# Interface substitutions in a minibinder against a Microbacterium DUF317 protein

The binder covers a patch of a DUF317 domain-containing protein from Microbacterium where helices bearing a methionine and several phenylalanines meet short strands and an alanine-glycine-proline loop. It is an 81-residue minibinder that reaches this surface mainly through its first and fourth helices.

Target sequence, possibly one domain of the protein: MDDVSARPQSPQKISATHGGLIHEVRISWWQTDDWQWVVVVNSPELGAVERQANDAFEALCLLREDLDPRGWRLGVAGARADVWPSGMARDQGGGLSAYRLGAAGPQDLVFTFSPVDPTTVASVAEQRTAADRFFSKFGGGGR

Starting binder sequence: GLEALRRFIREAVHDPDMTFEEFLRRARRILRRYLRERGLSREEAEREIERLFRRLERKSRSEDAFILELFREVMRELRRQ

Modelled complex:
Amino acid sequence: MDDVSARPQSPQKISATHGGLIHEVRISWWQTDDWQWVVVVNSPELGAVERQANDAFEALCLLREDLDPRGWRLGVAGARADVWPSGMARDQGGGLSAYRLGAAGPQDLVFTFSPVDPTTVASVAEQRTAADRFFSKFGGGGR
Amino acid sequence: GLEALRRFIREAVHDPDMTFEEFLRRARRILRRYLRERGLSREEAEREIERLFRRLERKSRSEDAFILELFREVMRELRRQ
Repeated sequence: MDDVSARPQSPQKISATHGGLIHEVRISWWQTDDWQWVVVVNSPELGAVERQANDAFEALCLLREDLDPRGWRLGVAGARADVWPSGMARDQGGGLSAYRLGAAGPQDLVFTFSPVDPTTVASVAEQRTAADRFFSKFGGGGR
Repeated sequence: GLEALRRFIREAVHDPDMTFEEFLRRARRILRRYLRERGLSREEAEREIERLFRRLERKSRSEDAFILELFREVMRELRRQ
């Protein structure tokens, strides 16, 4: 651990919203023997939902794609509209870290599964749209 | 100039195909051009880049942290100008 605000460990208790209420859910993440990443959320209200992908951020997105239309939002930093991982974070870092993005460029580096207020997160669709905007419109000096 | 490096870094952090090796190669090229335009010889520019990158590498726990720290240096210099 690199400081007192060290990375949360799997499993982790987080908050989630559904139906205007705050719920406690457990989120777990791990890498399999064949280098895939699994993310699971579990609670009495939600049950268990599990998804697998090439990195933990993508697995989280796949899981959120199931939860978003059911009205569930998970309070993790990786679900915020201004957070997006680099290709390097996905390829080498398992999708566990992501940049917090501002208009000028990356502002901070956050851990994907850090607990946050679930009222501040976005849907996957909103997050992808925001990421596309940061890449193409506001910093669009590149092609 | 340094604005070109800022823009490159902004694009690089979104590029799913960017490797760290390619990032360093392109960042060095932009920095070399910038330093040469400011009057450094090629050798002086390379030494300055190497000193900077070695310092950032010591401070950084990951490739993404390196990129973030480089971005912070670029923004600090842009504010000075």

All structures and outcomes here come from computation, not from laboratory measurement. Each step modifies the best design so far and is compared with it. Residues belong to the binder unless identified as the target's.

## The surface around target Met88, Tyr99 and Leu109

Step 1 puts aspartate in place of Phe20, a helix 2 residue that rests against target Met88. The variant is a far poorer predicted binder and is dropped. No reliable bound arrangement emerges, probably because a small, charged side chain is a poor partner for the nonpolar methionine.

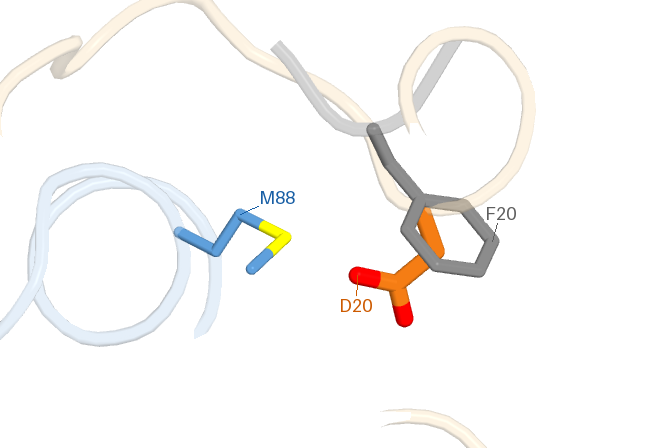
Aspartate (orange) in place of Phe20 (gray), beside target Met88 (blue). These views use one predicted model apiece and draw its polar contacts as dashes; only those that persist from model to model count as bonds in the text.

Step 2 tries isoleucine in place of Ala65, which lies on helix 4 and only grazes target Leu109. Predicted binding is far worse, and the binder has no clear placement on the target. The site may lack room for a bulky, branched side chain.

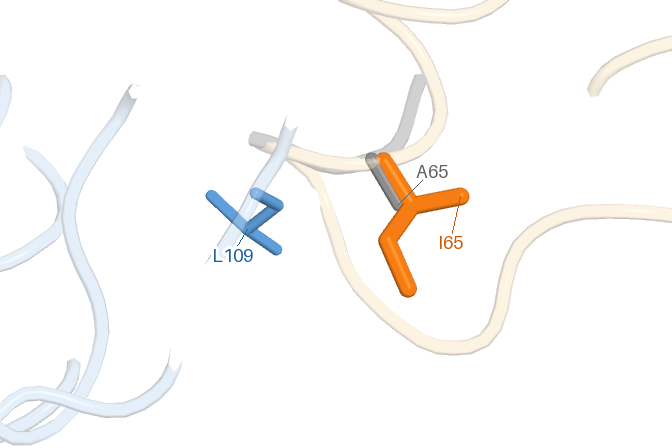
Isoleucine in place of Ala65, near target Leu109.

Step 3 introduces asparagine in place of Asp64. This helix 4 aspartate hydrogen-bonds to target Ser86 and Tyr99, makes a backbone hydrogen bond to that tyrosine, and lies against target Tyr99 and Leu109. The design is predicted to bind far worse and yields no convincing complex. Since the two side chains are nearly the same size, the site probably depends on the carboxylate's charge or its ability to accept hydrogen bonds through both oxygens.

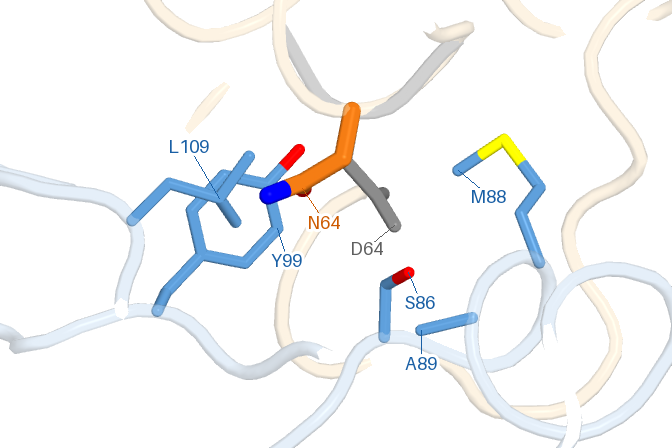
Asparagine in place of Asp64, overlaid on the earlier pose near target Ser86, Tyr99 and Leu109.

Step 4 moves to helix 1, with methionine in place of Val13, which contacts target Tyr99 and Pro106. The result is a far poorer predicted binder whose position on the target is uncertain. A long, flexible side chain may fit badly in a space suited to a compact, branched one.

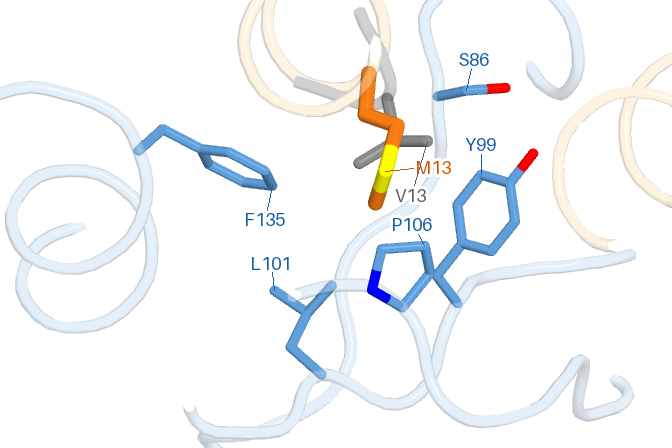
Methionine in place of Val13, among target Tyr99, Pro106 and Phe135.

Step 5 sets alanine in place of Leu68, a helix 4 residue lying along target Pro106, Gln107 and Asp108. This variant is expected to bind far worse, and no dependable complex is modelled. A methyl group probably cannot cover the stretch that leucine spans.

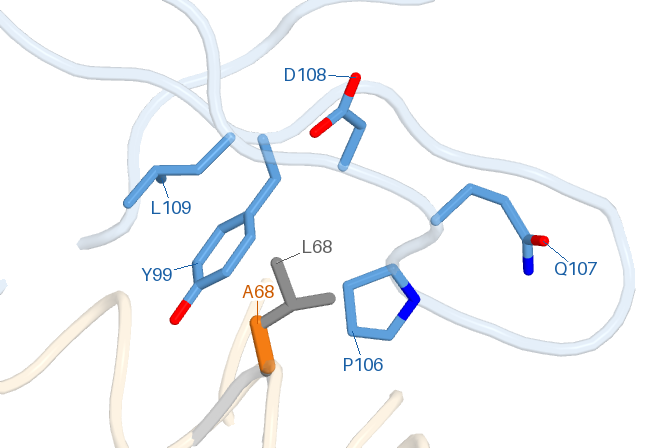
Alanine in place of Leu68, overlaid on the earlier pose beside target Pro106, Gln107 and Asp108.

Step 6 uses leucine in place of Met18, a loop residue in marginal contact with target Met88. The design is a poorer predicted binder. Leucine brushes the same target methionine, so the contacts do not explain the loss. The starting sequence remains the best design so far.

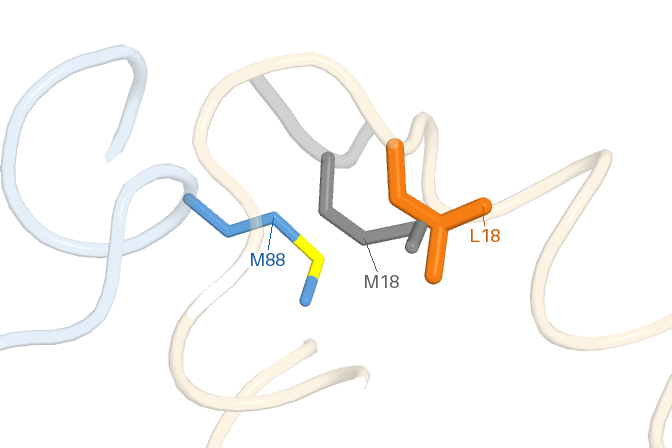
Leucine in place of Met18, next to target Met88.

## The target's Pro106 loop and neighboring phenylalanines

Step 7 places phenylalanine in place of Leu68, against the target segment from Pro106 to Asp108. It is predicted to bind far worse, with no well-defined docking. Together with the alanine result, this suggests that nonpolar character alone is insufficient and that the site selects for leucine's size and shape.

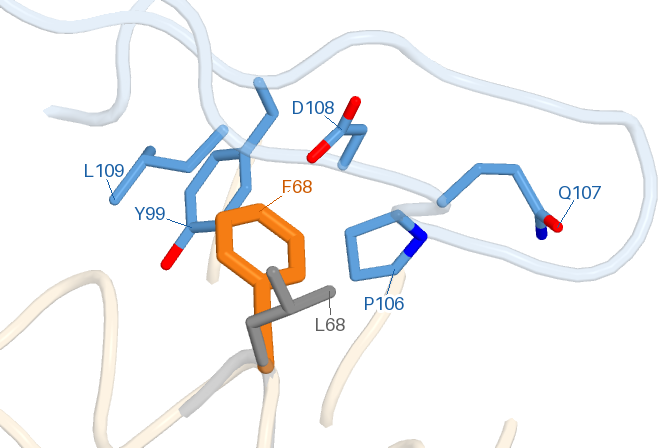
Phenylalanine in place of Leu68, overlaid on the earlier pose along target Pro106 to Leu109.

Step 8 tests methionine in place of Arg10. From helix 1, the arginine hydrogen-bonds to the backbone of target Ala103 and Phe134 and leans on target Ala104, Gly105 and Phe138. Predicted binding is essentially unchanged, and the substitution is not kept. Methionine touches target Gly105, Pro106, Phe134 and Phe138, while binder Val13 loses its contact with target Pro106. The new nonpolar packing may roughly offset the lost interactions.

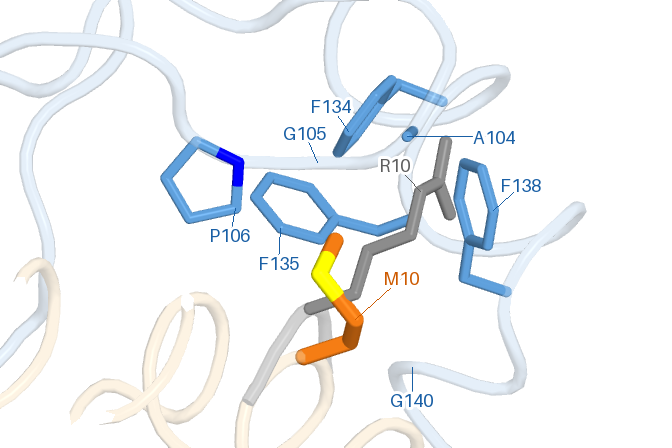
Methionine in place of Arg10, near target Gly105, Pro106, Phe134 and Phe138.

Step 9 puts tyrosine in place of Phe71, whose ring extends from helix 4 over target Ala104, Gly105 and Pro106. A far poorer predicted binder results, without a trustworthy bound structure. The only addition is a hydroxyl at the ring's tip, which may clash or be buried without a hydrogen-bonding partner.

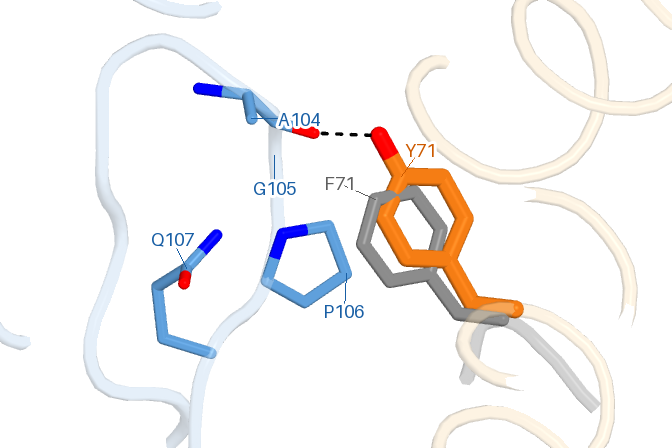
Tyrosine in place of Phe71, beside target Ala104, Gly105 and Pro106.

Step 10 combines two helix 1 substitutions: methionine in place of Arg7, which just reaches target Gly141, and isoleucine in place of Val13, which sits against target Tyr99 and Pro106. The pair gives a better predicted binder and becomes the best design so far. Met7 has no persistent target contact. Ile13 keeps valine's partners, adds target Phe135, and forms a hydrogen bond between its backbone and that of target Gly87. Isoleucine plausibly fills more space while retaining the branching that methionine lacks at position 13, but neither substitution is tested alone, so the gain belongs to the pair.

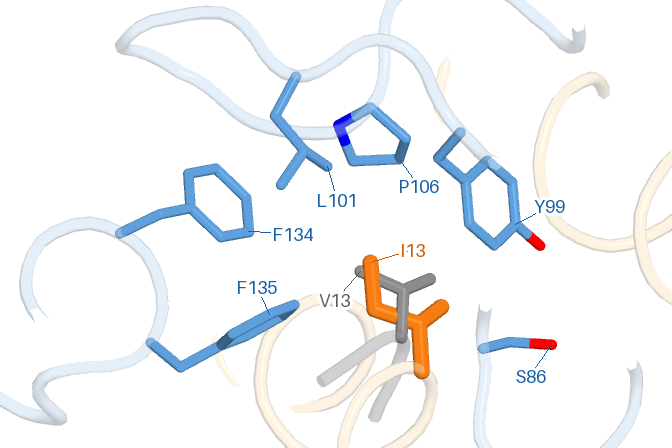
Isoleucine in place of Val13, among target Ser86, Tyr99, Pro106 and Phe135.

Step 11 introduces valine in place of Arg10, which in this design hydrogen-bonds to the backbone of target Ala103, Ala104 and Phe134 and rests on that phenylalanine. The variant is predicted to bind better and is carried forward. Valine nestles against target Phe134, Phe135 and Phe138. A compact hydrophobic group seems to suit this aromatic cluster better than long, flexible arginine or methionine, even at the cost of hydrogen bonds.

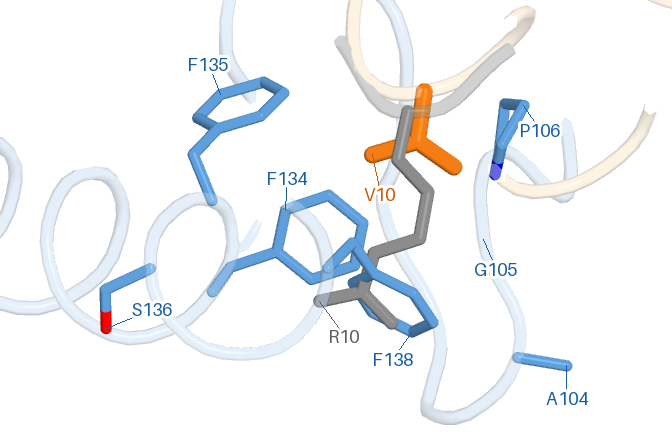
Valine in place of Arg10, facing target Phe134, Phe135 and Phe138.

Step 12 pairs phenylalanine in place of Val10 with alanine in place of Ile13. The valine meets the target's phenylalanine cluster, while the isoleucine contacts target Ser86, Tyr99, Pro106 and Phe135 and bonds to the backbone of target Gly87. Predicted binding becomes far worse. Phe10 retains valine's partners, but Ala13 touches only target Tyr99 and lacks the backbone bond. Lost packing at position 13 is the likelier cause, although the larger ring at position 10 may contribute.

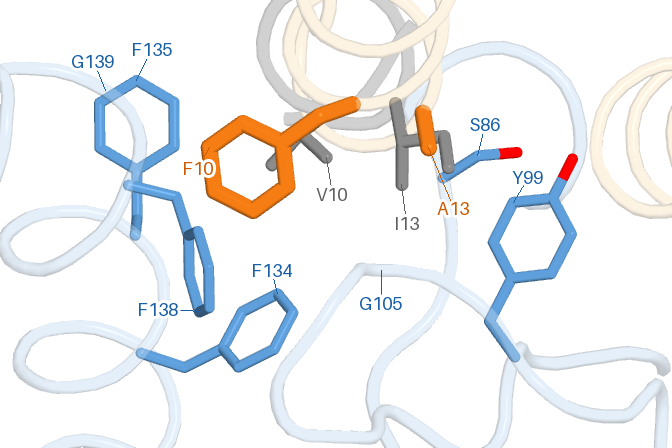
Phenylalanine in place of Val10 and alanine in place of Ile13, with target Tyr99, Phe134, Phe135 and Phe138.

Step 13 has glutamine in place of Phe20, the neighbor of target Met88, and leucine in place of Phe71, which covers the target loop from Ala104 to Pro106. This is a far poorer predicted binder that cannot be placed on the target with any certainty. Removing both rings probably weakens nonpolar packing, though their shares of the loss cannot be separated.

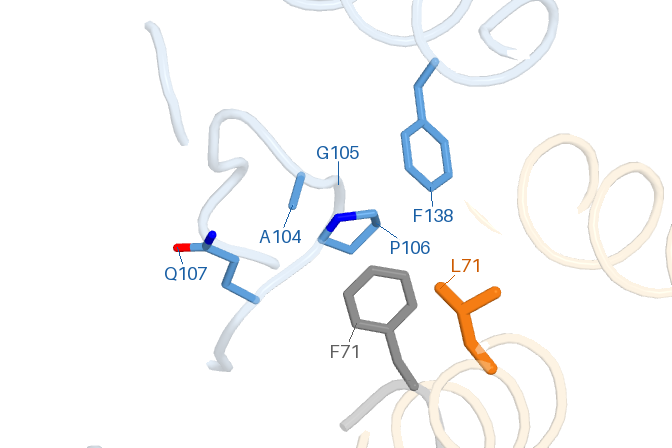
Leucine in place of Phe71, near target Ala104, Gly105 and Pro106.

Step 14 tries arginine in place of Leu68, which now spans target Pro106 through Leu109. The design is expected to bind far worse, and no credible binding mode appears. A long, charged side chain probably disrupts the close fit that the alanine and phenylalanine variants also imply.

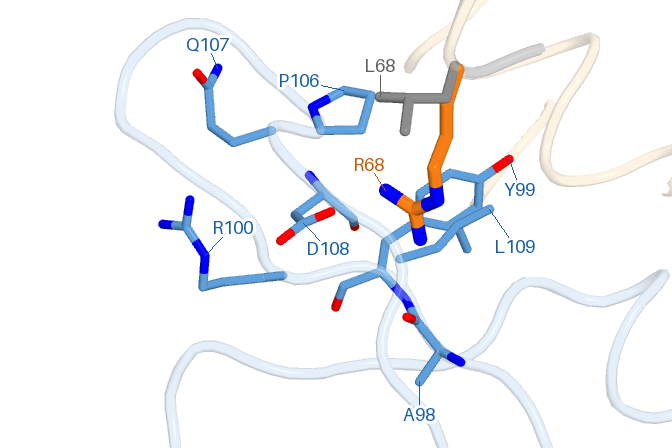
Arginine in place of Leu68, overlaid on the earlier pose near target Tyr99 and Pro106 to Leu109.

Step 15 sets tyrosine in place of Val10, against target Phe134, Phe135 and Phe138. The variant is predicted to bind worse. Tyrosine reaches target Pro106 but keeps only Phe138 from the target cluster, and binder Arg6 loses its hydrogen bond to the backbone of target Ala104. The large, polar-tipped ring seems unable to settle where valine does.

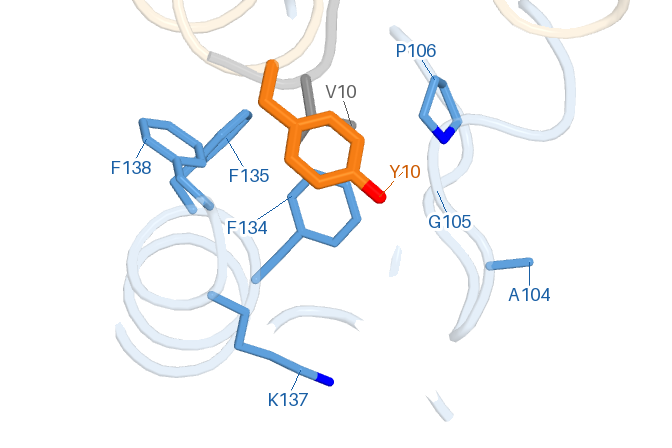
Tyrosine in place of Val10, with target Pro106, Phe134, Phe135 and Phe138.

## The span from target Met88 to Pro106

Step 16 combines leucine in place of Met18, which skims target Met88, with leucine in place of Phe20, which presses against it. The outcome is a poorer predicted binder. Both leucines make only glancing contact with that methionine, suggesting that it is less well covered. The position 18 substitution is already unfavorable alone in step 6, so the effect of Leu20 remains unclear.

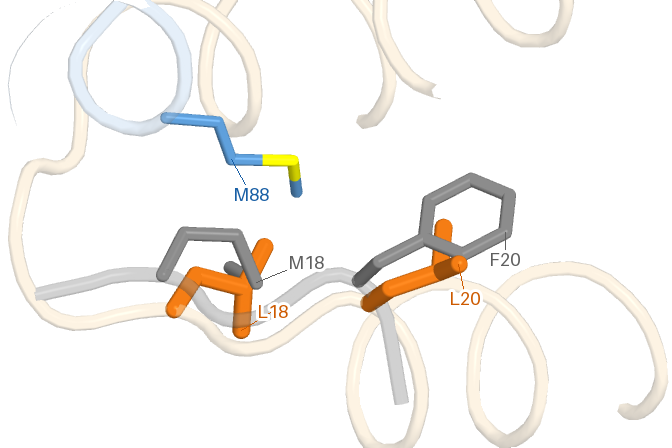
Leucines in place of Met18 and Phe20, around target Met88.

Step 17 puts tryptophan in place of Phe71, over target Ala104, Gly105 and Pro106. The design is predicted to bind better and becomes the best design so far. Tryptophan lies on target Gly105 and Pro106. Elsewhere, binder Met18 now packs against target Met88, and binder Leu68 reaches target Tyr99. In exchange, binder Arg6 loses its bond to the backbone of target Ala104, and binder Val10 loses contact with target Phe134. The broad indole may seat the interface more favorably, adding flat surface without tyrosine's projecting hydroxyl.

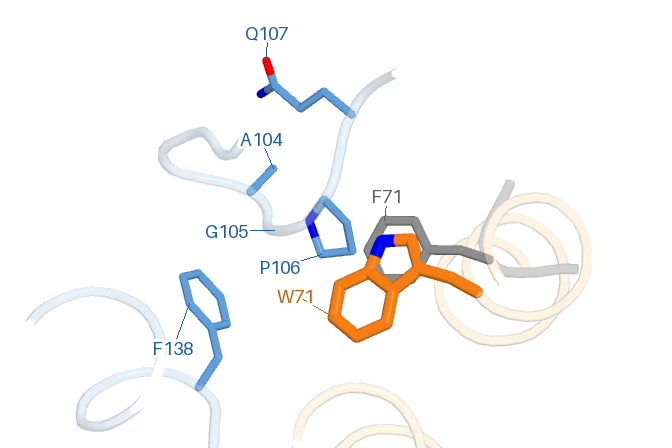
Tryptophan in place of Phe71, beside target Ala104, Gly105 and Pro106.

Step 18 tests glutamine in place of Ile67, a helix 4 residue resting on target Met88. Predicted binding is far worse, and the substitution is discarded. Glutamine still touches that methionine and gains a hydrogen bond to target Tyr99, but binder Asp64 loses a hydrogen bond to the same tyrosine, and binder Met18 no longer packs against target Met88. The new amide may compete with an existing polar interaction while loosening a hydrophobic patch.

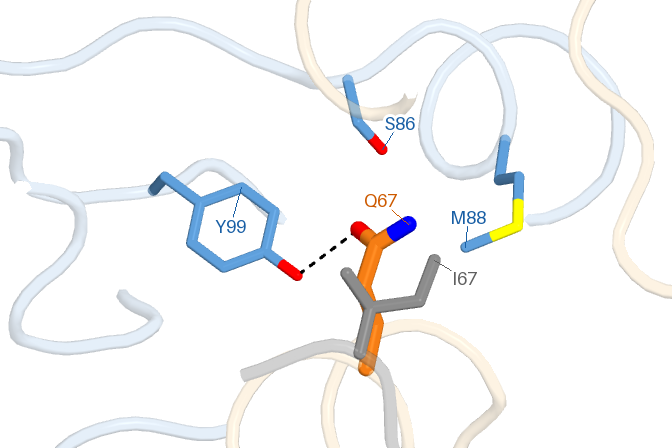
Glutamine in place of Ile67, near target Ser86, Met88 and Tyr99.

## The interface as a whole

The best design overall comes from step 17. It carries methionine in place of Arg7, valine in place of Arg10, isoleucine in place of Val13 and tryptophan in place of Phe71. It is a far better predicted binder than the starting design, and its interface is modelled with confidence.

Final binder sequence: GLEALRMFIVEAIHDPDMTFEEFLRRARRILRRYLRERGLSREEAEREIERLFRRLERKSRSEDAFILELWREVMRELRRQ

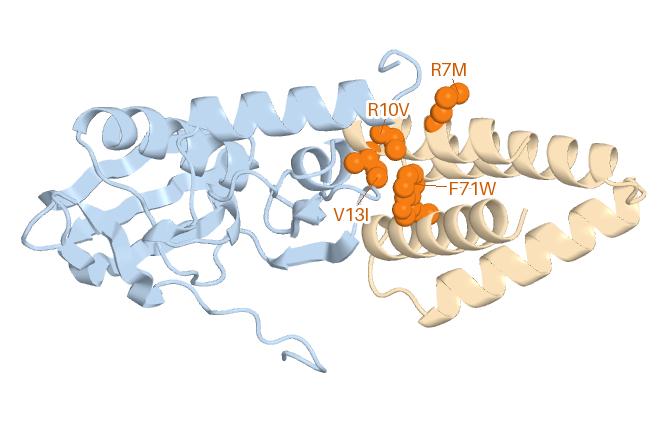
The final complex, with the target in pale blue, the binder in pale orange and side chains that differ from the start as orange spheres.

On helix 1, the predictions favor compact, branched hydrophobic residues: valine at position 10 against the target's phenylalanines, and isoleucine at 13 between target Tyr99, Pro106 and Phe135, although Ile13 is only seen together with Met7. On helix 4, they favor aspartate at 64 for hydrogen bonds to target Ser86 and Tyr99, small alanine at 65, leucine at 68 along the target strand, and tryptophan at 71 over target Gly105 and Pro106. Around target Met88, they favor keeping the binder's nonpolar Met18, Phe20 and Ile67. Binder His14 and Arg72 also contact the target, but neither is varied.

The predictions disfavor polar or charged side chains at binder positions 20, 67 and 68, asparagine at 64, tyrosine at 10 or 71, and added bulk at 65. Even nonpolar replacements are predicted to weaken binding when they bring methionine to 13, leucine to 18, or alanine or phenylalanine to 68, so this surface appears to want a close match in shape as well as in chemistry.